# Mutations in a minibinder against PilM

The target is the type IV pilus biogenesis protein PilM from Bacillaceae.

Target sequence: MAIRFLPGKKKHVNLIIKDHVIRYAELKSQRDLDLAKWDERFLPPGIIKDGKIQDYDTLALILEECVNGWKIKNRQVYFTVPDPFIVLRKLTIPGDVQEDEIKGYLYMELGTSIHLPFEEPVFDYHVLGANHQNSTEILLFAAPEEVVLEYTELFEDAKLRPAAADISSLALYRLYSSYFEEQQSEAIMLIQIDLISAVCSIFKSEILYL

Starting binder: DKIIEVKSEKEMIEKLAEIIKEAIKKAPKGKLYPQKVEFYITESKLYYDVFIFLIVAEKGKVLYLGLVVEIRKTPN

This is the structural model for those sequences.
Amino acid sequence: MAIRFLPGKKKHVNLIIKDHVIRYAELKSQRDLDLAKWDERFLPPGIIKDGKIQDYDTLALILEECVNGWKIKNRQVYFTVPDPFIVLRKLTIPGDVQEDEIKGYLYMELGTSIHLPFEEPVFDYHVLGANHQNSTEILLFAAPEEVVLEYTELFEDAKLRPAAADISSLALYRLYSSYFEEQQSEAIMLIQIDLISAVCSIFKSEILYL
Amino acid sequence: DKIIEVKSEKEMIEKLAEIIKEAIKKAPKGKLYPQKVEFYITESKLYYDVFIFLIVAEKGKVLYLGLVVEIRKTPN
């Protein structure tokens, strides 16, 4: 089947669900980050704790109310995986692995040389550059697939069309790299601050090779 | 452009909070507002590059505040 996807034909909705709030945003275009629309709904305590859904039925009802009130039924949704589930690693990739082979390399090394606190990761990465040894340094961002699937089900039950799961800390790092030149550093810290919480991600060099 | 020299990381955090507060007031509404601040900490002899990403909606509502902090031992 030959389906041609045309840029800008359908705009997605960006959804963020945190322990205390559901937020949505639409951008004016895919090229800029200017807001067209946004809104939020605060959640009572106890529905979500550290990104883990505690009361699915109540959350689903609240989300359905938001979908109706915001008039976003049947829209494509890009959503963020809750930050407490995200694992960051700074890794060194062998120099003979080409840039287009890095994802395949990581897929093979997860569960053997790269250990995560969950069995079924979804992941993405950002290339930092080559080091002195002609090896490639990357930032690995990983999340449990089961969390992504649970939120996907939530959105489908609310009559949304989940299309992508984003990692907000990776998105932050990519924003940084698009606006500023990356520098050699001893440590990198990603801090995202909200009304009730702050999430800090710190990564050090791990000894993970081949 | 100028490196802000402070005695400790605590002083850096206090100064950074003031800078962010001013940035919230100056930010164009509904747009991503990126900024860079550089610190040198005399006690630790470390350089901190702080990259601030801010989105402020109408009525001063902060929708997003993200920081990338890079720590270096040497000047750029």
């Amino acid at each position: 089947m030959a389906i041609r996807f045309l840029p800008g034909k359908k705009k997605h909705v960006n959804l963020i669900i945190k322990d205390h709030v559901i937020r949505y945003a639409e951008l004016k275009s895919q090229r800029d980050l200017d807001l067209a629309k946004w809104d939020e709904r605060f959640l009572p305590p106890g529905i979500i704790k550290d990104g883990k859904i505690q009361d699915y039925d109540t959350l689903a009802l609240i989300l359905e109310e938001c979908v109706n009130g915001w008039k976003i039924k049947n829209r494509q949704v890009y959503f963020t995986v809750p930050d407490p589930f995200i694992v960051l690693r700074k890794l060194t990739i062998p120099g003979d692995v080409q840039e287009d082979e890095i994802k395949g390399y990581l897929y093979m090394e997860l569960g053997t040389s790269i250990h995560l606190p969950f069995e079924e990761p979804v992941f993405d990465y950002h290339v930092l550059g080559a080091n002195h040894q002609n090896s490639t340094e990357i930032l690995l961002f990983a999340a449990p697939e089961e969390v992504v699937l649970e939120y996907t089900e939530l959105f489908e039950d609310a009559k949304l069309r989940p299309a992508a799961a984003d990692i907000s800390s990776l998105a932050l790092y990519r924003l940084y790299s698009s606006y500023f030149e990356e520098q050699q550093s001893e440590a990198i810290m990603l801090i995202q601050i909200d009304l009730i919480s702050a999430v800090c991600s710190i990564f050090k060099s791990e000894i993970l090779y081949l | 452009d100028k490196i802000i020299e402070v005695k400790s990381e605590k002083e850096m955090i206090e100064k950074l909070a003031e800078i962010i507060k001013e940035a919230i007031k100056k930010a164009p509404k509904g747009k991503l507002y990126p900024q860079k601040v550089e610190f040198y900490i005399t006690e630790s002899k470390l350089y901190y590059d702080v990259f601030i990403f801010l989105i402020v909606a109408e009525k001063g509502k902060v929708l997003y505040l993200g920081l990338v902090v890079e720590i270096r031992k040497t000047p750029n």

Every structure and outcome described here comes from computational prediction rather than measurement.

## D49R+K61E+E70R

D49R+K61E+E70R leaves predicted binding about the same as the start, which remains the running best. Both new arginines form salt bridges with the target's Glu182. In exchange, position 61 loses its salt bridge to target Glu40, position 70 its hydrogen bond to target Tyr176, and binder Ile71 its backbone bonds to the target. These gains and losses may cancel.

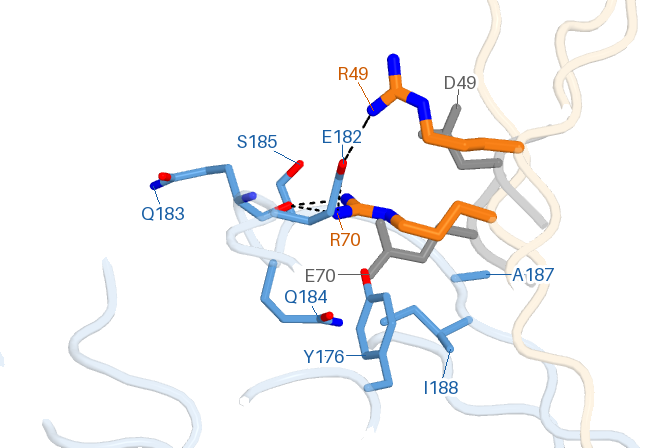
E70R and D49R near target Tyr176, Glu182 and Gln183, with old side chains gray, new ones orange and target residues blue. Throughout, dashed lines are the polar contacts of just the one model drawn; the discussion ignores those that don't recur across predictions.

## P34A+E70G+K73D

With P34A+E70G+K73D, predicted affinity is essentially unchanged, and the mutations are not kept. Binder Ala34 still touches target Tyr179 and Phe180. Glycine at 70 gives up the hydrogen bond to target Tyr176, and aspartate at 73 brings a like charge near target Glu186. Neither seems costly in this combination.

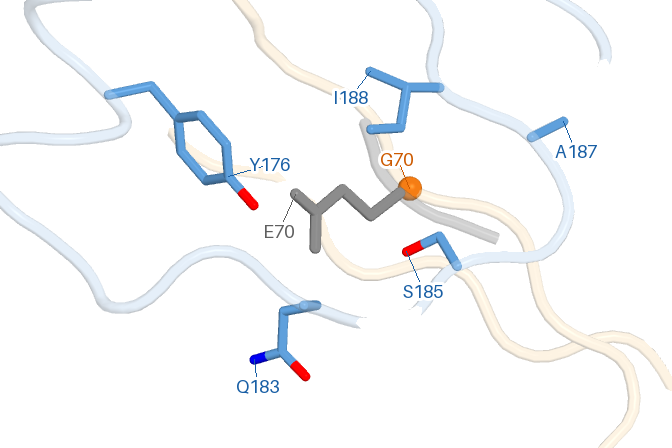
E70G beside target Tyr176, Ser185 and Ile188.

## Q35G+F53W+G66Y

Q35G+F53W+G66Y is predicted to weaken binding greatly. The binder cannot be placed reliably, so only the old contacts offer clues. Its Phe53 rests against Leu172, Leu175, Tyr176, Tyr179 and Phe180, along and just beyond a target helix, while its Gln35 and Gly66 only graze the target. The larger rings may crowd the interface, and glycine at 35 may loosen a strand.

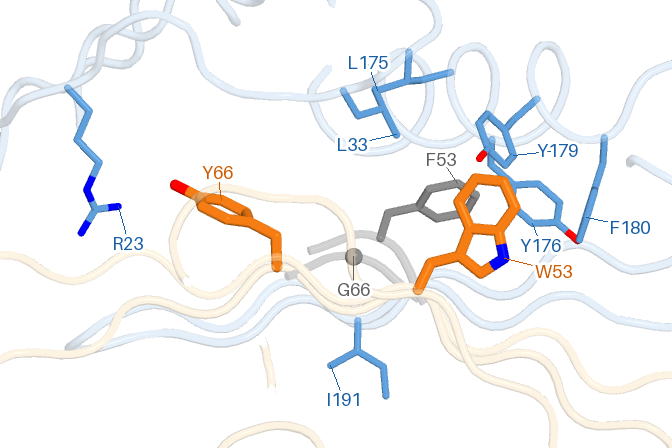
F53W and G66Y with target Leu175, Tyr176, Phe180 and Ile191.

## L67A+R72K+N76H

L67A+R72K+N76H ranks level with the running best, which stays. Binder Ala67 loses side-chain contact with target Ile191 but keeps the backbone hydrogen bond, suggesting that strand pairing matters more here than leucine's bulk. Lysine at 72 still meets target Ser185, and position 76 loses its hydrogen bond to target Gln183 at little apparent cost.

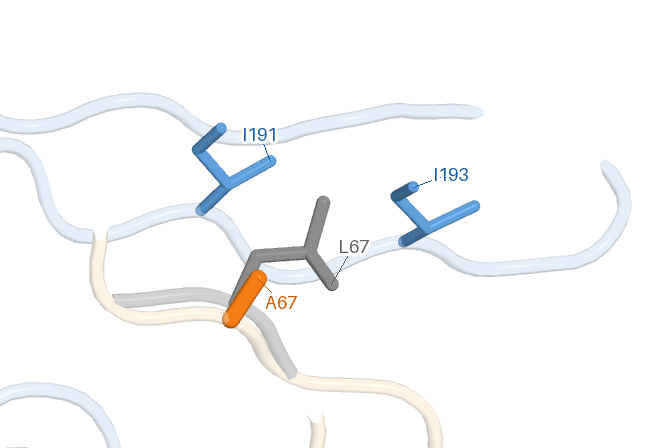
L67A opposite target Ile191 and Ile193.

## F53L+L67F

Predicted binding is reduced by F53L+L67F. Of the hydrophobic target patch that binder Phe53 covers, leucine reaches only Leu172. Binder Phe67 keeps its backbone bond and adds contact with target Ile193. The loss of the broad ring at 53 is the likelier cause, though neither mutation is tested alone.

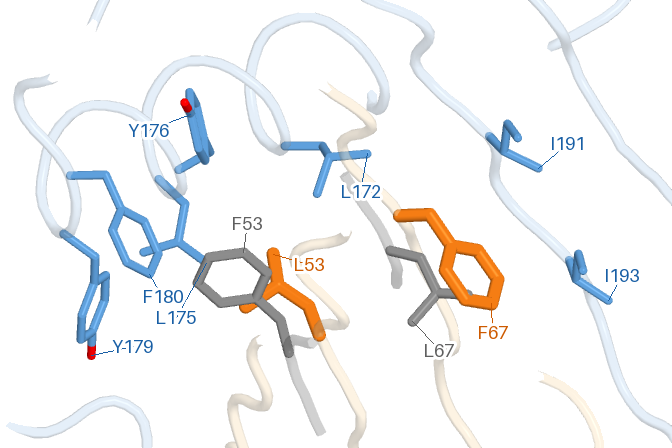
F53L and L67F with target Leu172, Tyr176, Ile191 and Ile193.

## K31R+L32E

K31R+L32E is expected to hurt. In this binder loop, Lys31 forms a salt bridge with target Asp34, whereas arginine finds no lasting partner. Binder Leu32 lies against target Leu33, Leu175 and Tyr179; glutamate loses the first, keeps the second and hydrogen bonds to the third. Both the lost ion pair and a charge beside nonpolar residues could contribute.

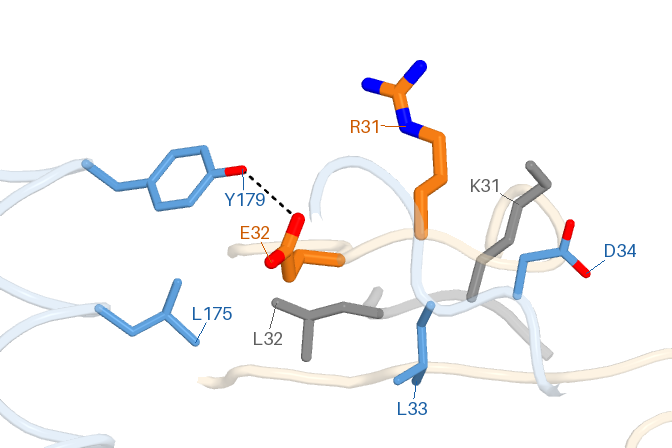
K31R and L32E near target Leu33, Asp34, Leu175 and Tyr179.

## P34I+F51Y+K61R

P34I+F51Y+K61R is predicted to strengthen binding and becomes the running best. Each position keeps its target partners: Tyr179 and Phe180 for 34, Tyr176 and Phe180 for 51, and Trp38 and the Glu40 salt bridge for 61. The contacts therefore do not explain the gain. Isoleucine generally suits a strand better than proline, and arginine can lie against tryptophan while pairing with an acid, but no single mutation can be credited.

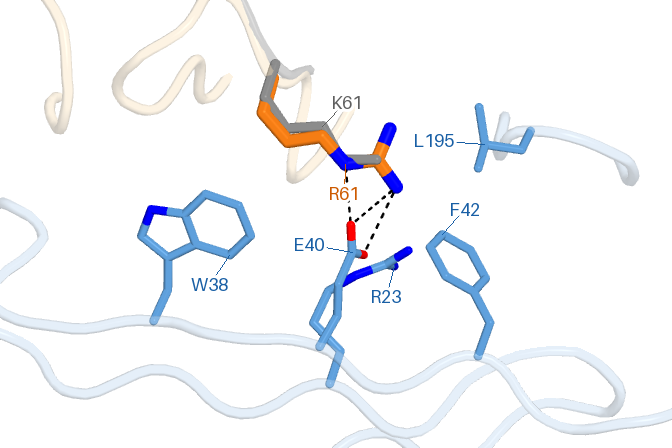
K61R beside target Arg23, Trp38 and Glu40.

## Y51F+V69I

Y51F+V69I ranks far lower than the new running best. The binder shifts, and neither position stays in regular contact with the target. Position 51 leaves target Tyr176 and Phe180, and position 69 loses its backbone bond and packing with target Met189. Since the starting binder accommodates Phe51, suspicion falls on the extra bulk at 69.

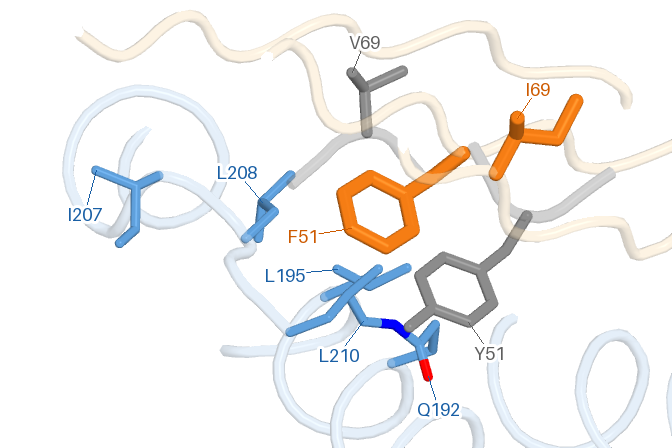
Y51F and V69I, with the old binder laid onto the new pose, near target Gln192, Leu195 and Leu208.

## I34L+L63Y+L67K

Predicted affinity is much lower with I34L+L63Y+L67K, and no dependable bound structure emerges. All the replaced side chains make nonpolar contacts with the target: 34 with Tyr179 and Phe180, 63 with Leu35 and Trp38, and 67 with Ile191. Alanine is tolerated at 67 in an earlier design, so any harm from lysine would more plausibly come from its charge than from lost packing.

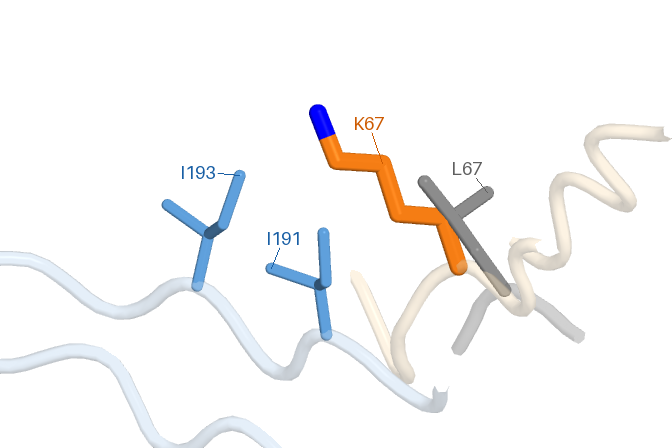
L67K next to target Ile191 and Ile193.

## G30L+G66L+V69A

G30L+G66L+V69A is expected to hurt badly, and it leaves the binder's placement uncertain. In the running best, Gly30 and Val69 make backbone hydrogen bonds to target Leu35 and Met189, respectively, and binder Gly66 sits in the pairing strand near target Ile191. Leucine may not fit where the glycines sit, and alanine offers less packing and strand preference than valine.

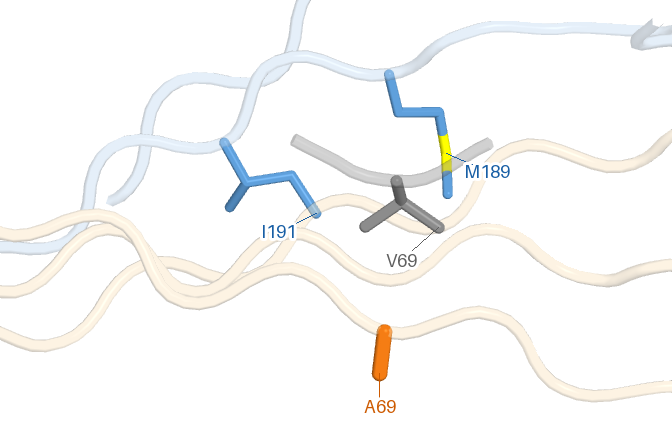
V69A, laid onto the earlier design's pose, with target Met189 and Ile191.

## G30L+E70V

G30L+E70V sharply reduces predicted binding, with no trustworthy complex to inspect. Before mutation, binder Gly30 bonds to the backbone of target Leu35, while binder Glu70 hydrogen bonds to target Tyr176 and touches Ile188. G30L is shared with the previous design, hinting that this loop takes leucine poorly, although it is not isolated.

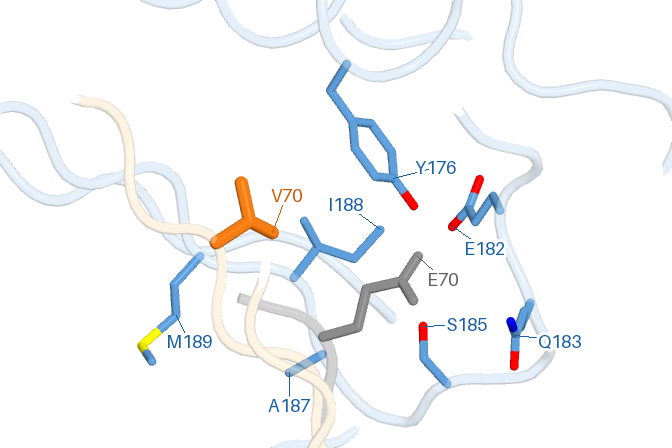
E70V, laid onto the earlier design's pose, near target Tyr176 and Ile188.

## Y51F+E70V

Predicted binding is improved by Y51F+E70V, which is carried forward as the running best. The restored binder Phe51 meets target Tyr176 and Phe180, as tyrosine does. Binder Val70 loses the hydrogen bond to Tyr176 and only brushes the target, so no new contact accounts for the gain. Valine may favor the strand or avoid partly burying a charge.

Both mutations also occur in designs that rank far lower. This points toward their partners there, V69I and G30L, though the effects may depend on the combination.

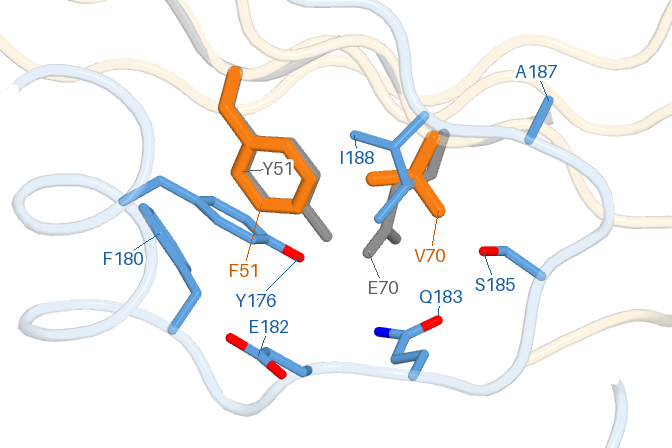
Y51F and E70V with target Tyr176, Phe180 and Ile188.

## F51L+A57M+E58Y

F51L+A57M+E58Y ranks far below the running best, and its binding geometry is unresolved. Leucine at 51 removes the ring that meets target Tyr176 and Phe180, and methionine at 57 may be too long for alanine's place against target Trp38. Binder Glu58 has no consistent target partner, so its role is harder to judge.

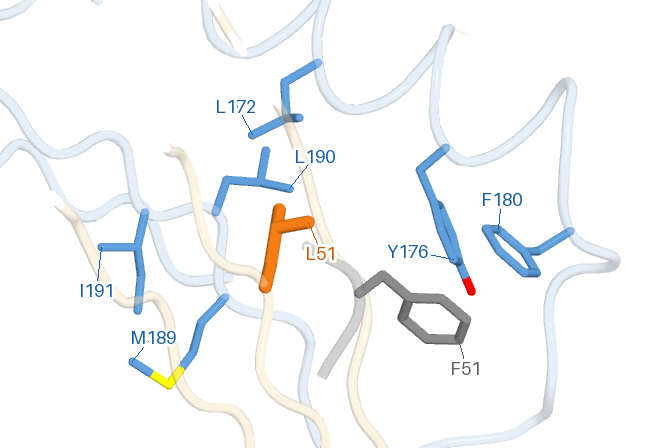
F51L, laid onto the earlier design's pose, beside target Tyr176 and Phe180.

## I34V+A57P

I34V+A57P is predicted to weaken binding. Valine still touches target Tyr179 and Phe180, and proline still touches target Trp38, but binder Tyr64 loses its hydrogen bond to target Gln192. Proline lacks a backbone NH and may distort the strand around 57. The smaller side chain at 34 could also play a part.

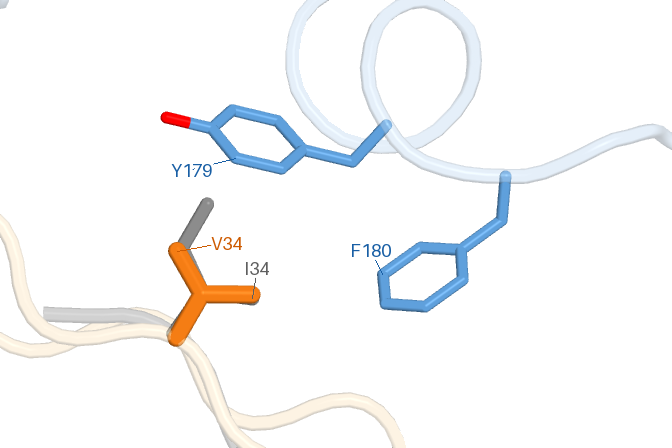
I34V against target Tyr179 and Phe180.

## G30N+A57S

G30N+A57S makes little difference to predicted binding, so the running best stands. Binder Asn30 preserves the backbone bond to target Leu35 and also leans on that residue, while binder Ser57 stays against target Trp38. Glycine thus appears dispensable at 30. Asparagine adopts glycine-like backbone angles more readily than leucine, which could explain the contrast with G30L.

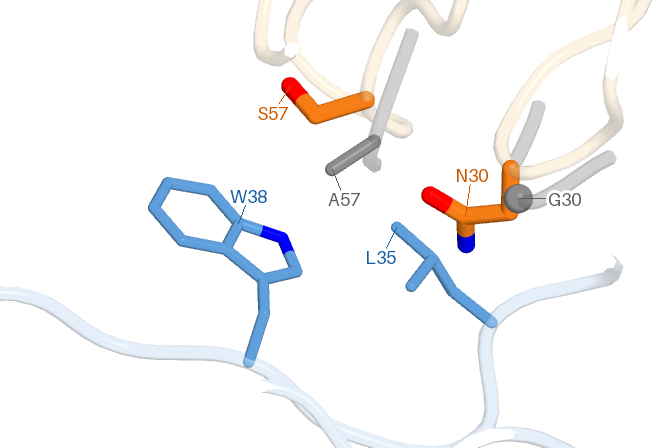
G30N and A57S near target Leu35 and Trp38.

## F53W+R61Y+V68M

With F53W+R61Y+V68M, predicted affinity falls steeply, and the binder has no well-defined position. Tyrosine at 61 cannot replace the salt bridge to target Glu40. Binder Phe53 and Val68 both contact target Leu172 and Tyr176, so enlarging them may overfill a shared space. F53W again accompanies a large drop, and again has other mutations alongside it.

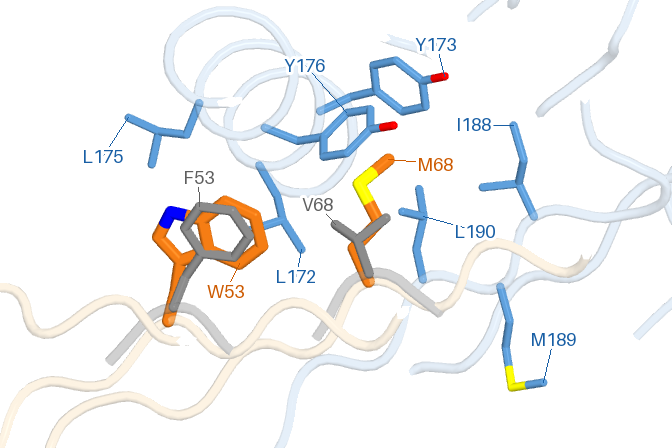
F53W and V68M with target Leu172, Tyr176 and Leu190.

## G66L+V68Y+V69Q

A large loss of binding is predicted for G66L+V68Y+V69Q, whose new contacts cannot be read reliably. All three positions lie in the binder's pairing strand, where Val68 nestles against target Leu172, Tyr176 and Leu190, and position 69 bonds to the backbone of target Met189. Larger side chains may hold the strands apart.

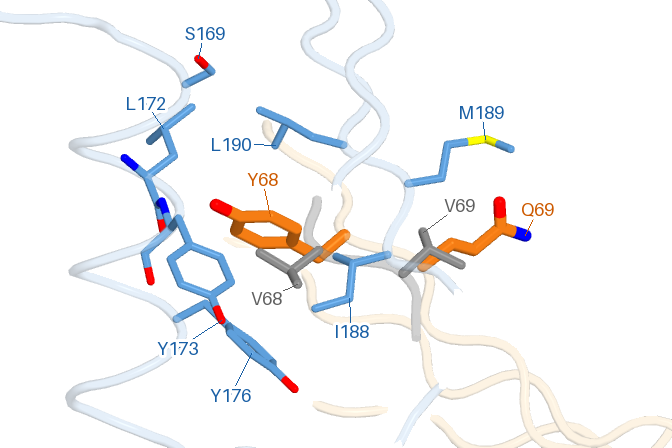
V68Y and V69Q among target Leu172, Tyr176, Met189 and Leu190.

## L32I+R61K+V70L

L32I+R61K+V70L ranks much lower and yields no credible docking arrangement. In the running best, position 32 touches target Leu33 and Leu175, position 61 meets target Trp38 and Glu40, and position 70 makes only glancing contact. These contacts do not explain so large a drop from conservative mutations. Lysine at 61 forms the salt bridge in the starting design, so altered branching at 32 or 70 may matter more.

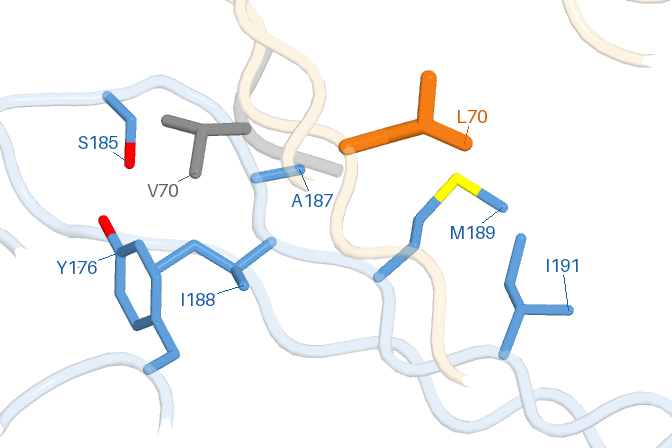
V70L, laid onto the earlier design's pose, near target Tyr176, Ala187 and Ile188.

## P34I+K61R+E70V and what PilM wants from a binder

The best design overall comes from Y51F+E70V. Because position 51 returns to phenylalanine, its net change is P34I+K61R+E70V. It ranks far higher than the start, and its interface is predicted with confidence.

Final binder: DKIIEVKSEKEMIEKLAEIIKEAIKKAPKGKLYIQKVEFYITESKLYYDVFIFLIVAEKGRVLYLGLVVVIRKTPN

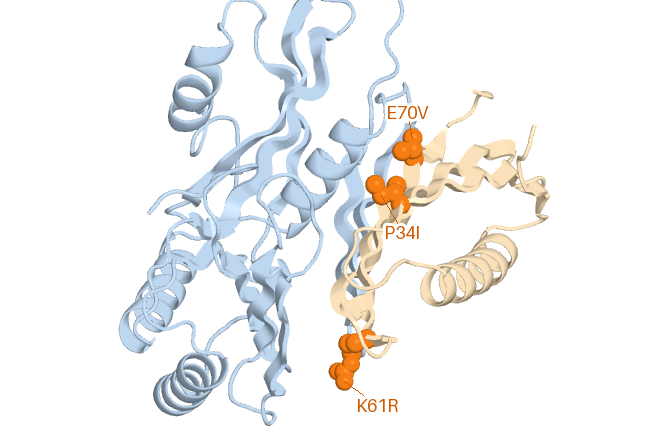
The whole final complex, with the target pale blue, the binder pale orange and side chains that differ from the start as orange spheres.

The predictions favor a binder strand that pairs with the target's, with backbone bonds from positions 65, 67, 69 and 71 to target Ile193, Ile191, Met189, Ala187 and Glu186. Compact side chains suit the middle of this strand: glycine at 66, valine at 68, 69 and 70, and leucine or alanine at 67.

Beside it, they favor hydrophobic cover for the target surface from Leu172 to Phe180, supplied by binder Leu32, Ile34, Phe51 and Phe53. Target Trp38 is best met by a small residue at 57, leucine at 63 and an arginine at 61 that also reaches target Glu40. In the binder loop, glycine or asparagine at 30 keeps the backbone bond to target Leu35, and lysine at 31 sits by target Asp34.

The predictions disfavor designs with added bulk at 66, 68 or 69, charge at 32 or 67, leucine at 30, 51 or 53, tryptophan at 53, or proline or methionine at 57. Because every design combines mutations, these single-position preferences remain inferences.